Designing a minibinder against a Kurthia GRAM domain protein

Our target was a GRAM domain protein from Kurthia, possibly just one domain of it: MENTTSISTHLHAFLNKNERVQVQLVGNFAYVHAETKGTLFATNERICFYAHDDSAFLTFDYYEIDAVILHPDEVIFYNQGERHILSDIEQGNVEEFNQFVIDRMQIKS

We started from this 81-residue minibinder: QEKSFEIGKYKIYEKSKDTIIVIIIVDIEDEPDEEISELLLKIIQDVREENPGKRFQIFVPENDEDEDKLLEFILKRRKIQ

Backbone model:
Amino acid sequence: MENTTSISTHLHAFLNKNERVQVQLVGNFAYVHAETKGTLFATNERICFYAHDDSAFLTFDYYEIDAVILHPDEVIFYNQGERHILSDIEQGNVEEFNQFVIDRMQIKS
Amino acid sequence: QEKSFEIGKYKIYEKSKDTIIVIIIVDIEDEPDEEISELLLKIIQDVREENPGKRFQIFVPENDEDEDKLLEFILKRRKIQ
Repeated sequence: MENTTSISTHLHAFLNKNERVQVQLVGNFAYVHAETKGTLFATNERICFYAHDDSAFLTFDYYEIDAVILHPDEVIFYNQGERHILSDIEQGNVEEFNQFVIDRMQIKS
Repeated sequence: QEKSFEIGKYKIYEKSKDTIIVIIIVDIEDEPDEEISELLLKIIQDVREENPGKRFQIFVPENDEDEDKLLEFILKRRKIQ
């Protein structure tokens, strides 16, 4: 099974020319009243979420992140006043993801 | 630079003339997530009203070590040595 290859091919269709995935987590993503399993990843330009059942592809510009809540086992951020949580994380490092996101939030474009 | 309120605290740091960093210290543990979210949104509104035209970045550290790391990383503070 080559889910990684399929996801990588799908991601190239949504990513800009020089955009690269830098950090990623696999877990259960909840926002508003929706919740689904997928990959939350950070690129040099934005945060993206890809639902593994192909139901959603969401993007969040670093510029529009309102708040980050540091938690050892979950990723929690606010975008446009709405809370987003990645929980039940199966792959990836939460601290590494948060540090990368916070670093990108400091960079002005 | 720093501000305290009766029911909670937040600290404001000026990263640049156009960008403010807000560190929120939550005194409420074991509270339902909805109440924490409402508190965060209220702080966001208050800070935005008091600092019109500025970009905000808000962080809620888990503990004192995370707060220190955040400040050092975000503000690029020099070591005192």

The site ran along the target strand carrying D66 to I69. On one side lay the target's Y78 and R83, and on the other a helix bearing I102, M105 and Q106. The binder's fourth strand paired with that target strand, with a binder helix on either flank. Every structure and binding effect here was computed, and none was measured.

We began with K69E, which reversed a charge in the binder's second helix, where the lysine had no steady contact with the target. The predicted effect on affinity was severely detrimental. The model could no longer place the binder reliably. Contacts did not explain this, though added negative charge may have been unwelcome near the target's E95.

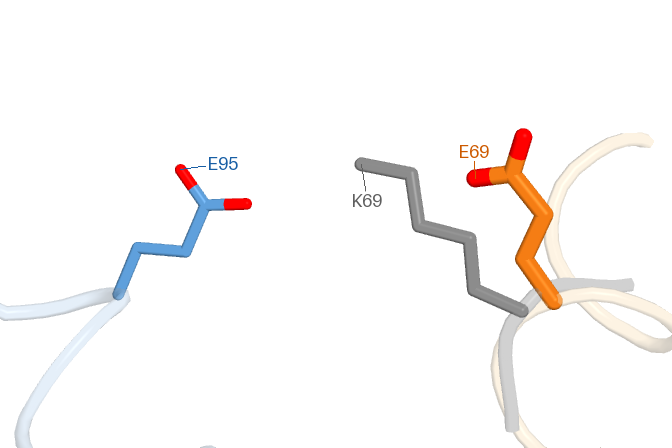
K69E laid onto the starting pose near the target's E95, with the old side chain gray, the new one orange and target residues blue. The close-ups each come from a single predicted structure, whose polar contacts are dashed; the text counts only contacts that most of the models share.

Next came I44T, in the binder's first helix, where the isoleucine only grazed the target's D66. This mutation greatly weakened predicted binding, and no dependable pose emerged. So faint a contact hardly accounted for that; perhaps the smaller, polar threonine supported the binder's own core less well.

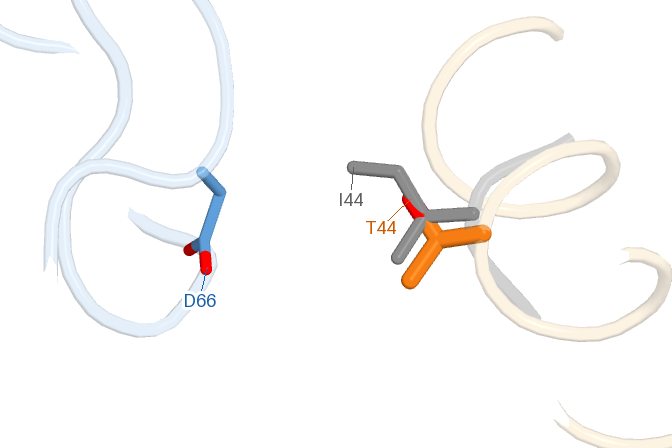
I44T laid onto the starting pose, beside the target's D66.

In the same helix, S37A replaced a serine that rested against the target's Y78 and hydrogen-bonded to both Y78 and R83. In the prediction, the change seemed to hurt badly, leaving the binder's placement uncertain. Alanine lacks a hydroxyl, so the likely cost was the loss of those hydrogen bonds.

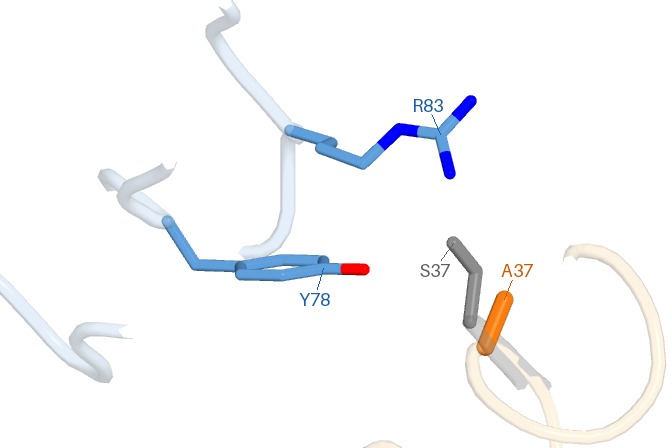
S37A laid onto the starting pose, with the target's Y78 and R83.

Q57E took us to the binder's fourth strand. The glutamine lay against the target's M105 and hydrogen-bonded to its backbone and to Q106. In this model, the mutation appeared to leave the binder much worse at binding, again without a trustworthy pose. Glutamate has nearly the same shape but cannot donate a hydrogen bond to a backbone carbonyl, and its charge may have clashed with the target's D66.

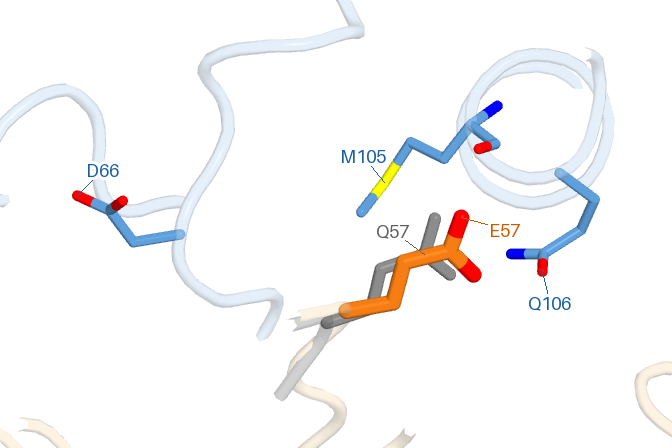
Q57E laid onto the starting pose, among the target's D66, M105 and Q106.

Back in the first helix, L40I altered a leucine that leaned on the target's Y78. Predicted affinity after the mutation was improved. Isoleucine kept that contact and also reached the target's A67 and I69, suggesting that branching closer to the backbone suited this hydrophobic patch. The mutant became the current lead.

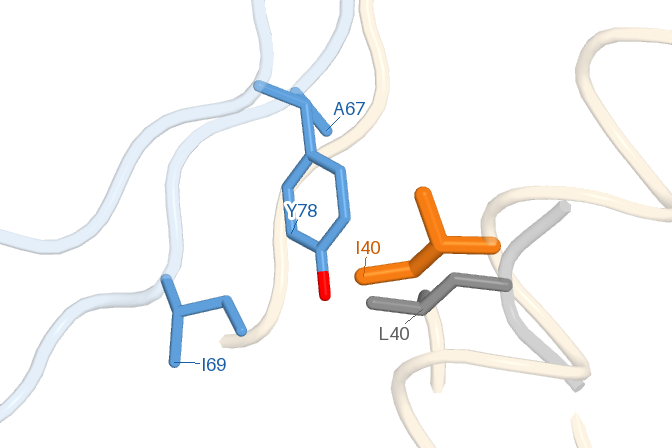
L40I with the target's A67, I69 and Y78.

The next mutant combined E31Y in a loop, F56L in the fourth strand and I74L in the second helix. The binder's E31 had no lasting target contact, F56 brushed the target's D66, and I74 sat against its Q106. As a result of these mutations, predicted affinity increased substantially. L74 still met Q106, while Y31 and L56 held no steady contact. The binder's I28 gained packing on the target's I69, but its Q57 stopped packing on M105, I58 lost a backbone bond to D66, and R77 lost a salt bridge to D103. These contacts did not explain the gain, and no single mutation could take the credit. All three were carried forward.

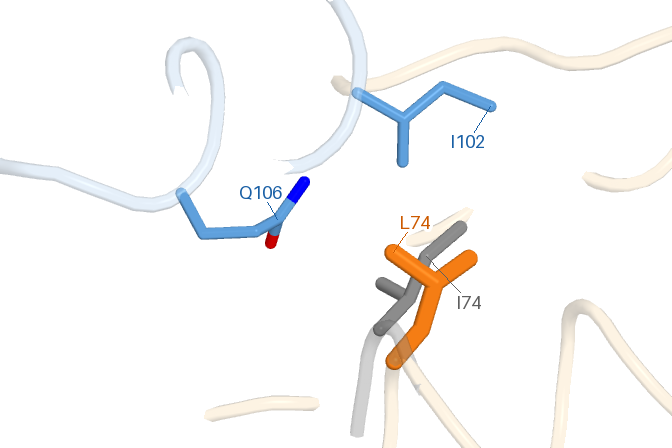
I74L beside the target's I102 and Q106.

Then came I58T, V60I and F73I together. The binder's I58 and V60 paired with the target strand and packed on its A67 and I69 respectively, while F73, in the second helix, covered the target's I102 and D103. The computed effect on affinity was strongly detrimental. Strand pairing survived, and T58 added a hydrogen bond to the target's D66 backbone, but I73 only skimmed the target helix, and the binder's I28 and E62 lost their contacts with I69 and P72. Losing the broad aromatic ring was a plausible cause, though it was never tested alone.

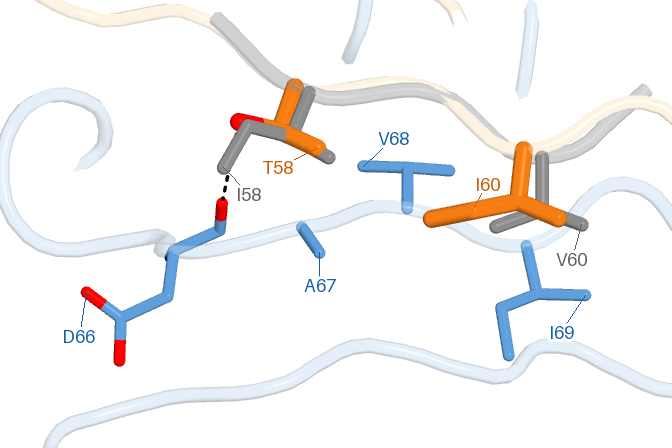
V60I and I58T along the target's D66, A67, V68 and I69.

F59I changed a fourth-strand phenylalanine that nestled among the target's V68, I102 and M105. It weakened predicted binding considerably. The pose shifted: isoleucine touched the target's L70 and I102 but neither V68 nor M105. The binder's K15 traded its hydrogen bond to Q106 for a salt bridge with D103, and S37 let go of Y78. The smaller side chain probably could not span the space between the target's strand and helix.

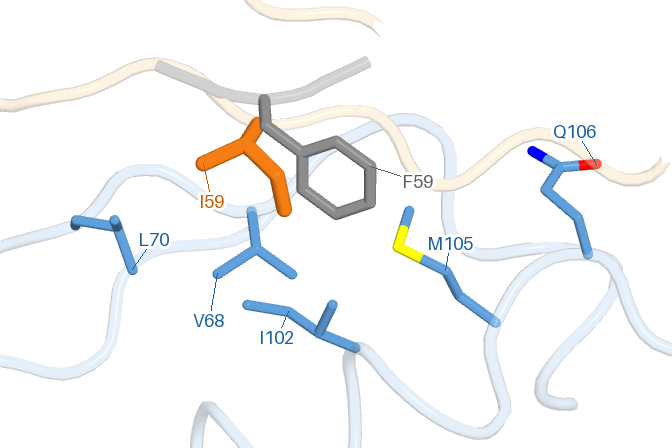
F59I among the target's V68, L70, I102, M105 and Q106.

We then tried K15N, D18E and L70I. The binder's K15, on its second strand, hydrogen-bonded to the target's Q106; D18, in a loop, formed a salt bridge with K108; and L70, in the second helix, lay against I102. By the prediction, this combination seemed to hurt. N15 scarcely reached Q106, E18 lost the salt bridge, and I70 turned to the target's own L70. Each position gave up its earlier interaction, so any of them could have contributed.

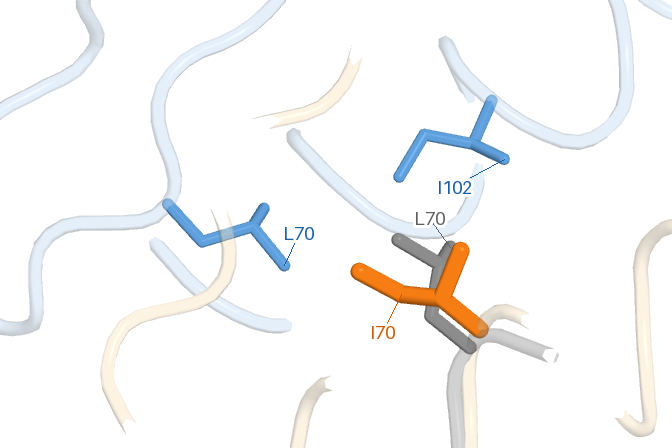
The binder's L70I with the target's L70 and I102.

F59L returned to the phenylalanine lodged against the target's V68, I102 and M105. In this model, it appeared to leave the binder far worse at binding, with no pose we could rely on. As with isoleucine, hydrophobicity alone apparently could not stand in for the ring.

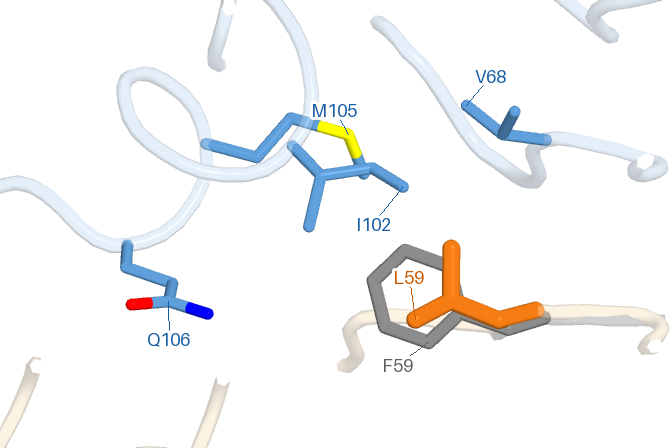
F59L with the target's V68, I102, M105 and Q106.

One position earlier, I58V shortened a side chain that rested on the target's A67 while its backbone paired with V68. Computed affinity after this mutation was higher. Valine preserved both interactions, and the binder's I44 now packed on the target's D66. Trimming a methyl group may have let the first helix settle closer while keeping a hydrophobic, strand-friendly residue. This mutant took over as the current lead.

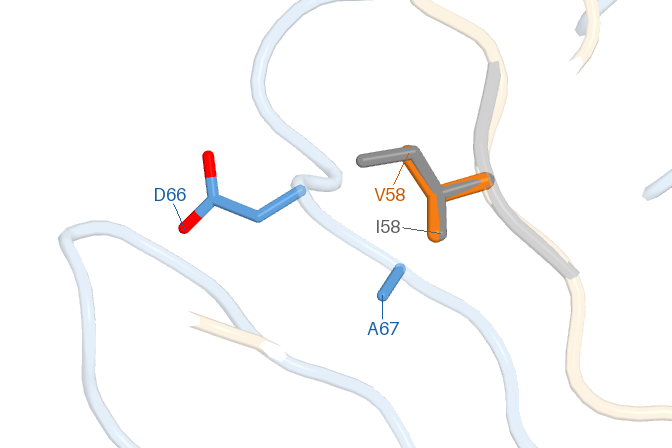
I58V beside the target's D66 and A67.

Another mutant brought together I21N, S37D and F59L. The binder's I21, on its third strand, had no persistent target contact; S37 touched and hydrogen-bonded to the target's Y78; and F59 still bridged V68, I102 and M105. With these mutations, predicted affinity fell steeply. D37 retained Y78 and added a salt bridge to R83, but L59 kept only I102. N21 grazed Q106, which lost its hydrogen bond from the binder's K15 and gained one from Y13. The missing ring was a likely contributor.

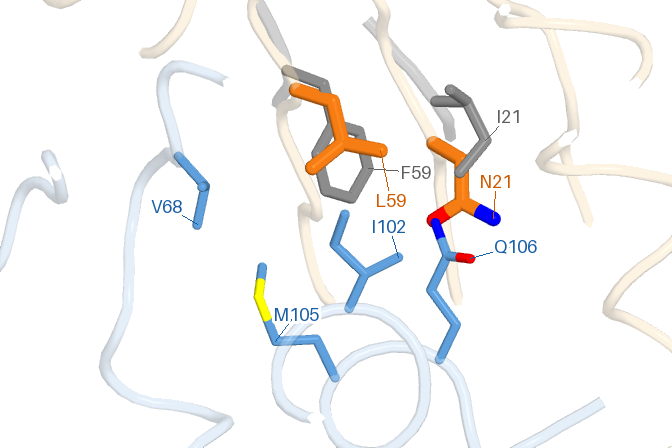
F59L and I21N with the target's V68, I102, M105 and Q106.

F59L was then made alone in the current lead, again replacing the ring that met the target's V68, I102 and M105. Its modelled effect on affinity was heavily detrimental. Leucine held only I102, the pose moved, and the binder's K15 and S37 lost their hydrogen bonds to Q106 and Y78. The ring seemed to help position the whole binder.

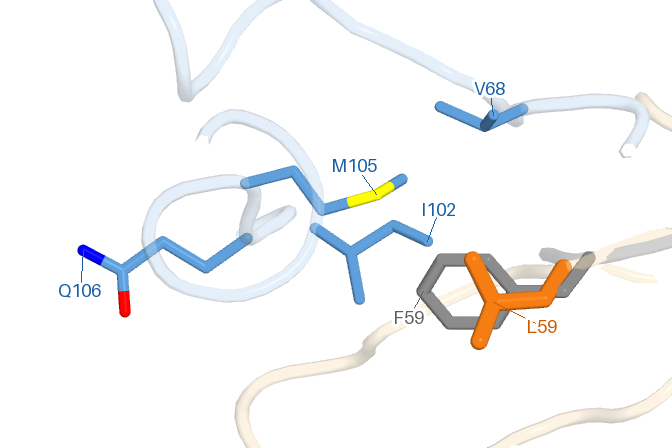
F59L in the lead carrying V58, with the target's V68, I102, M105 and Q106.

R77K exchanged positive residues in a binder loop, where the arginine by now had no regular target contact. It left predicted binding essentially unchanged. Lysine made no steady contact either, so there was presumably little to gain or lose, and we kept arginine.

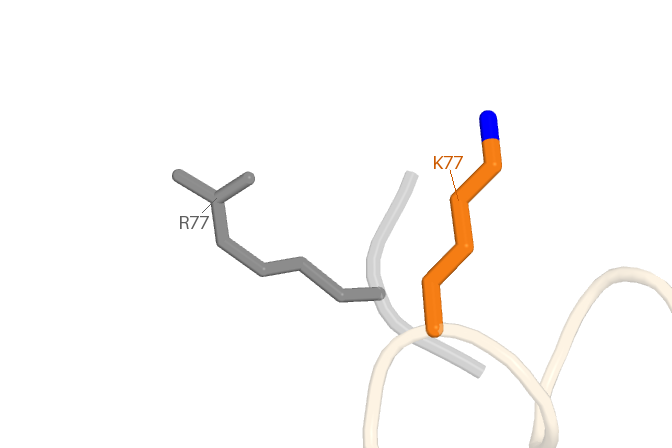
R77K, with no target residue close enough to be drawn.

I21N and S37D then appeared with E50A, in the first helix. Of the original binder residues, only S37 consistently engaged the target, at Y78. The combination seemed to do serious harm to predicted binding. D37 again held Y78 and paired with R83, while N21 and A50 stayed clear of the target. Yet the binder's K15 and Q57 both lost their hydrogen bonds to Q106, and F59 slipped off V68, hinting at an indirect disturbance.

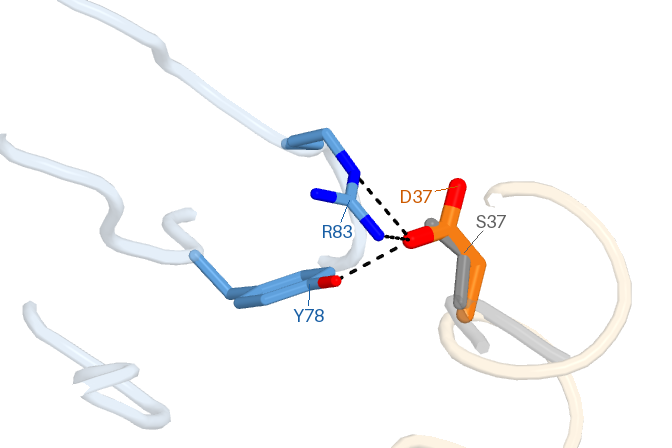
S37D with the target's Y78 and R83.

I21N was also tried by itself, replacing that third-strand isoleucine with no steady target contact. In this model, it appeared to leave the binder much poorer at binding. Asparagine just brushed the target's Q106, and the same K15, Q57 and F59 contacts disappeared. I21 probably braced the binder's sheet, holding those residues in place. Since this mutation sufficed for a large loss, the combinations told us little about S37D or E50A.

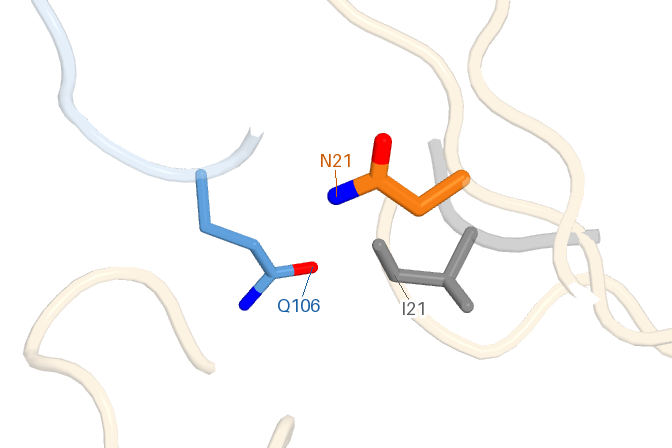
I21N near the target's Q106.

The best design overall was the I58V mutant, which also carried E31Y, L40I, F56L and I74L. It had a confidently modelled interface and was predicted to bind far better than the start: QEKSFEIGKYKIYEKSKDTIIVIIIVDIEDYPDEEISELILKIIQDVREENPGKRLQVFVPENDEDEDKLLEFLLKRRKIQ

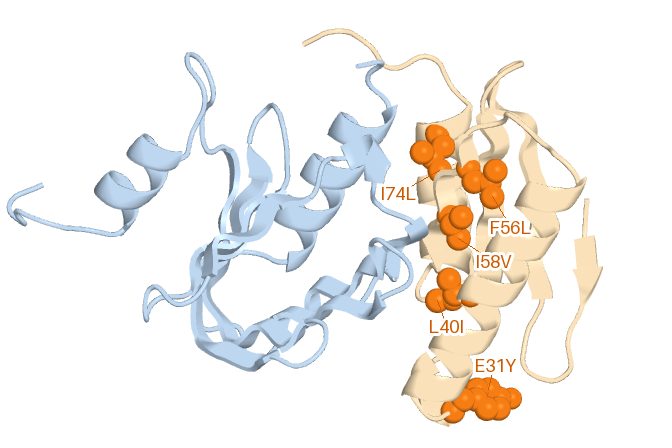
The whole final complex, with the target pale blue, the binder pale orange and side chains that differ from the start as orange spheres.

So what did this target want? The predictions favored a binder strand paired with the target's V68 and L70, with valine at binder positions 58 and 60 and phenylalanine at 59 bridging V68, I102 and M105. On one flank, they favored isoleucine at binder position 40 against the target's I69 and Y78, and a hydrogen-bonding side chain such as serine at 37. The binder's D33 and R48 added salt bridges to R83 and D66, though neither was varied. On the other flank, they favored neutral glutamine at 57 for the target's M105 backbone and Q106. The binder's K15 also bonded to Q106, and its L70, F73 and L74 covered the target helix, but these were varied only in combinations.

The predictions argued against leucine or isoleucine at binder position 59, alanine at 37, glutamate at 57 or 69, and polar replacements for I21 and I44, which mattered even when they had little or no contact with the target.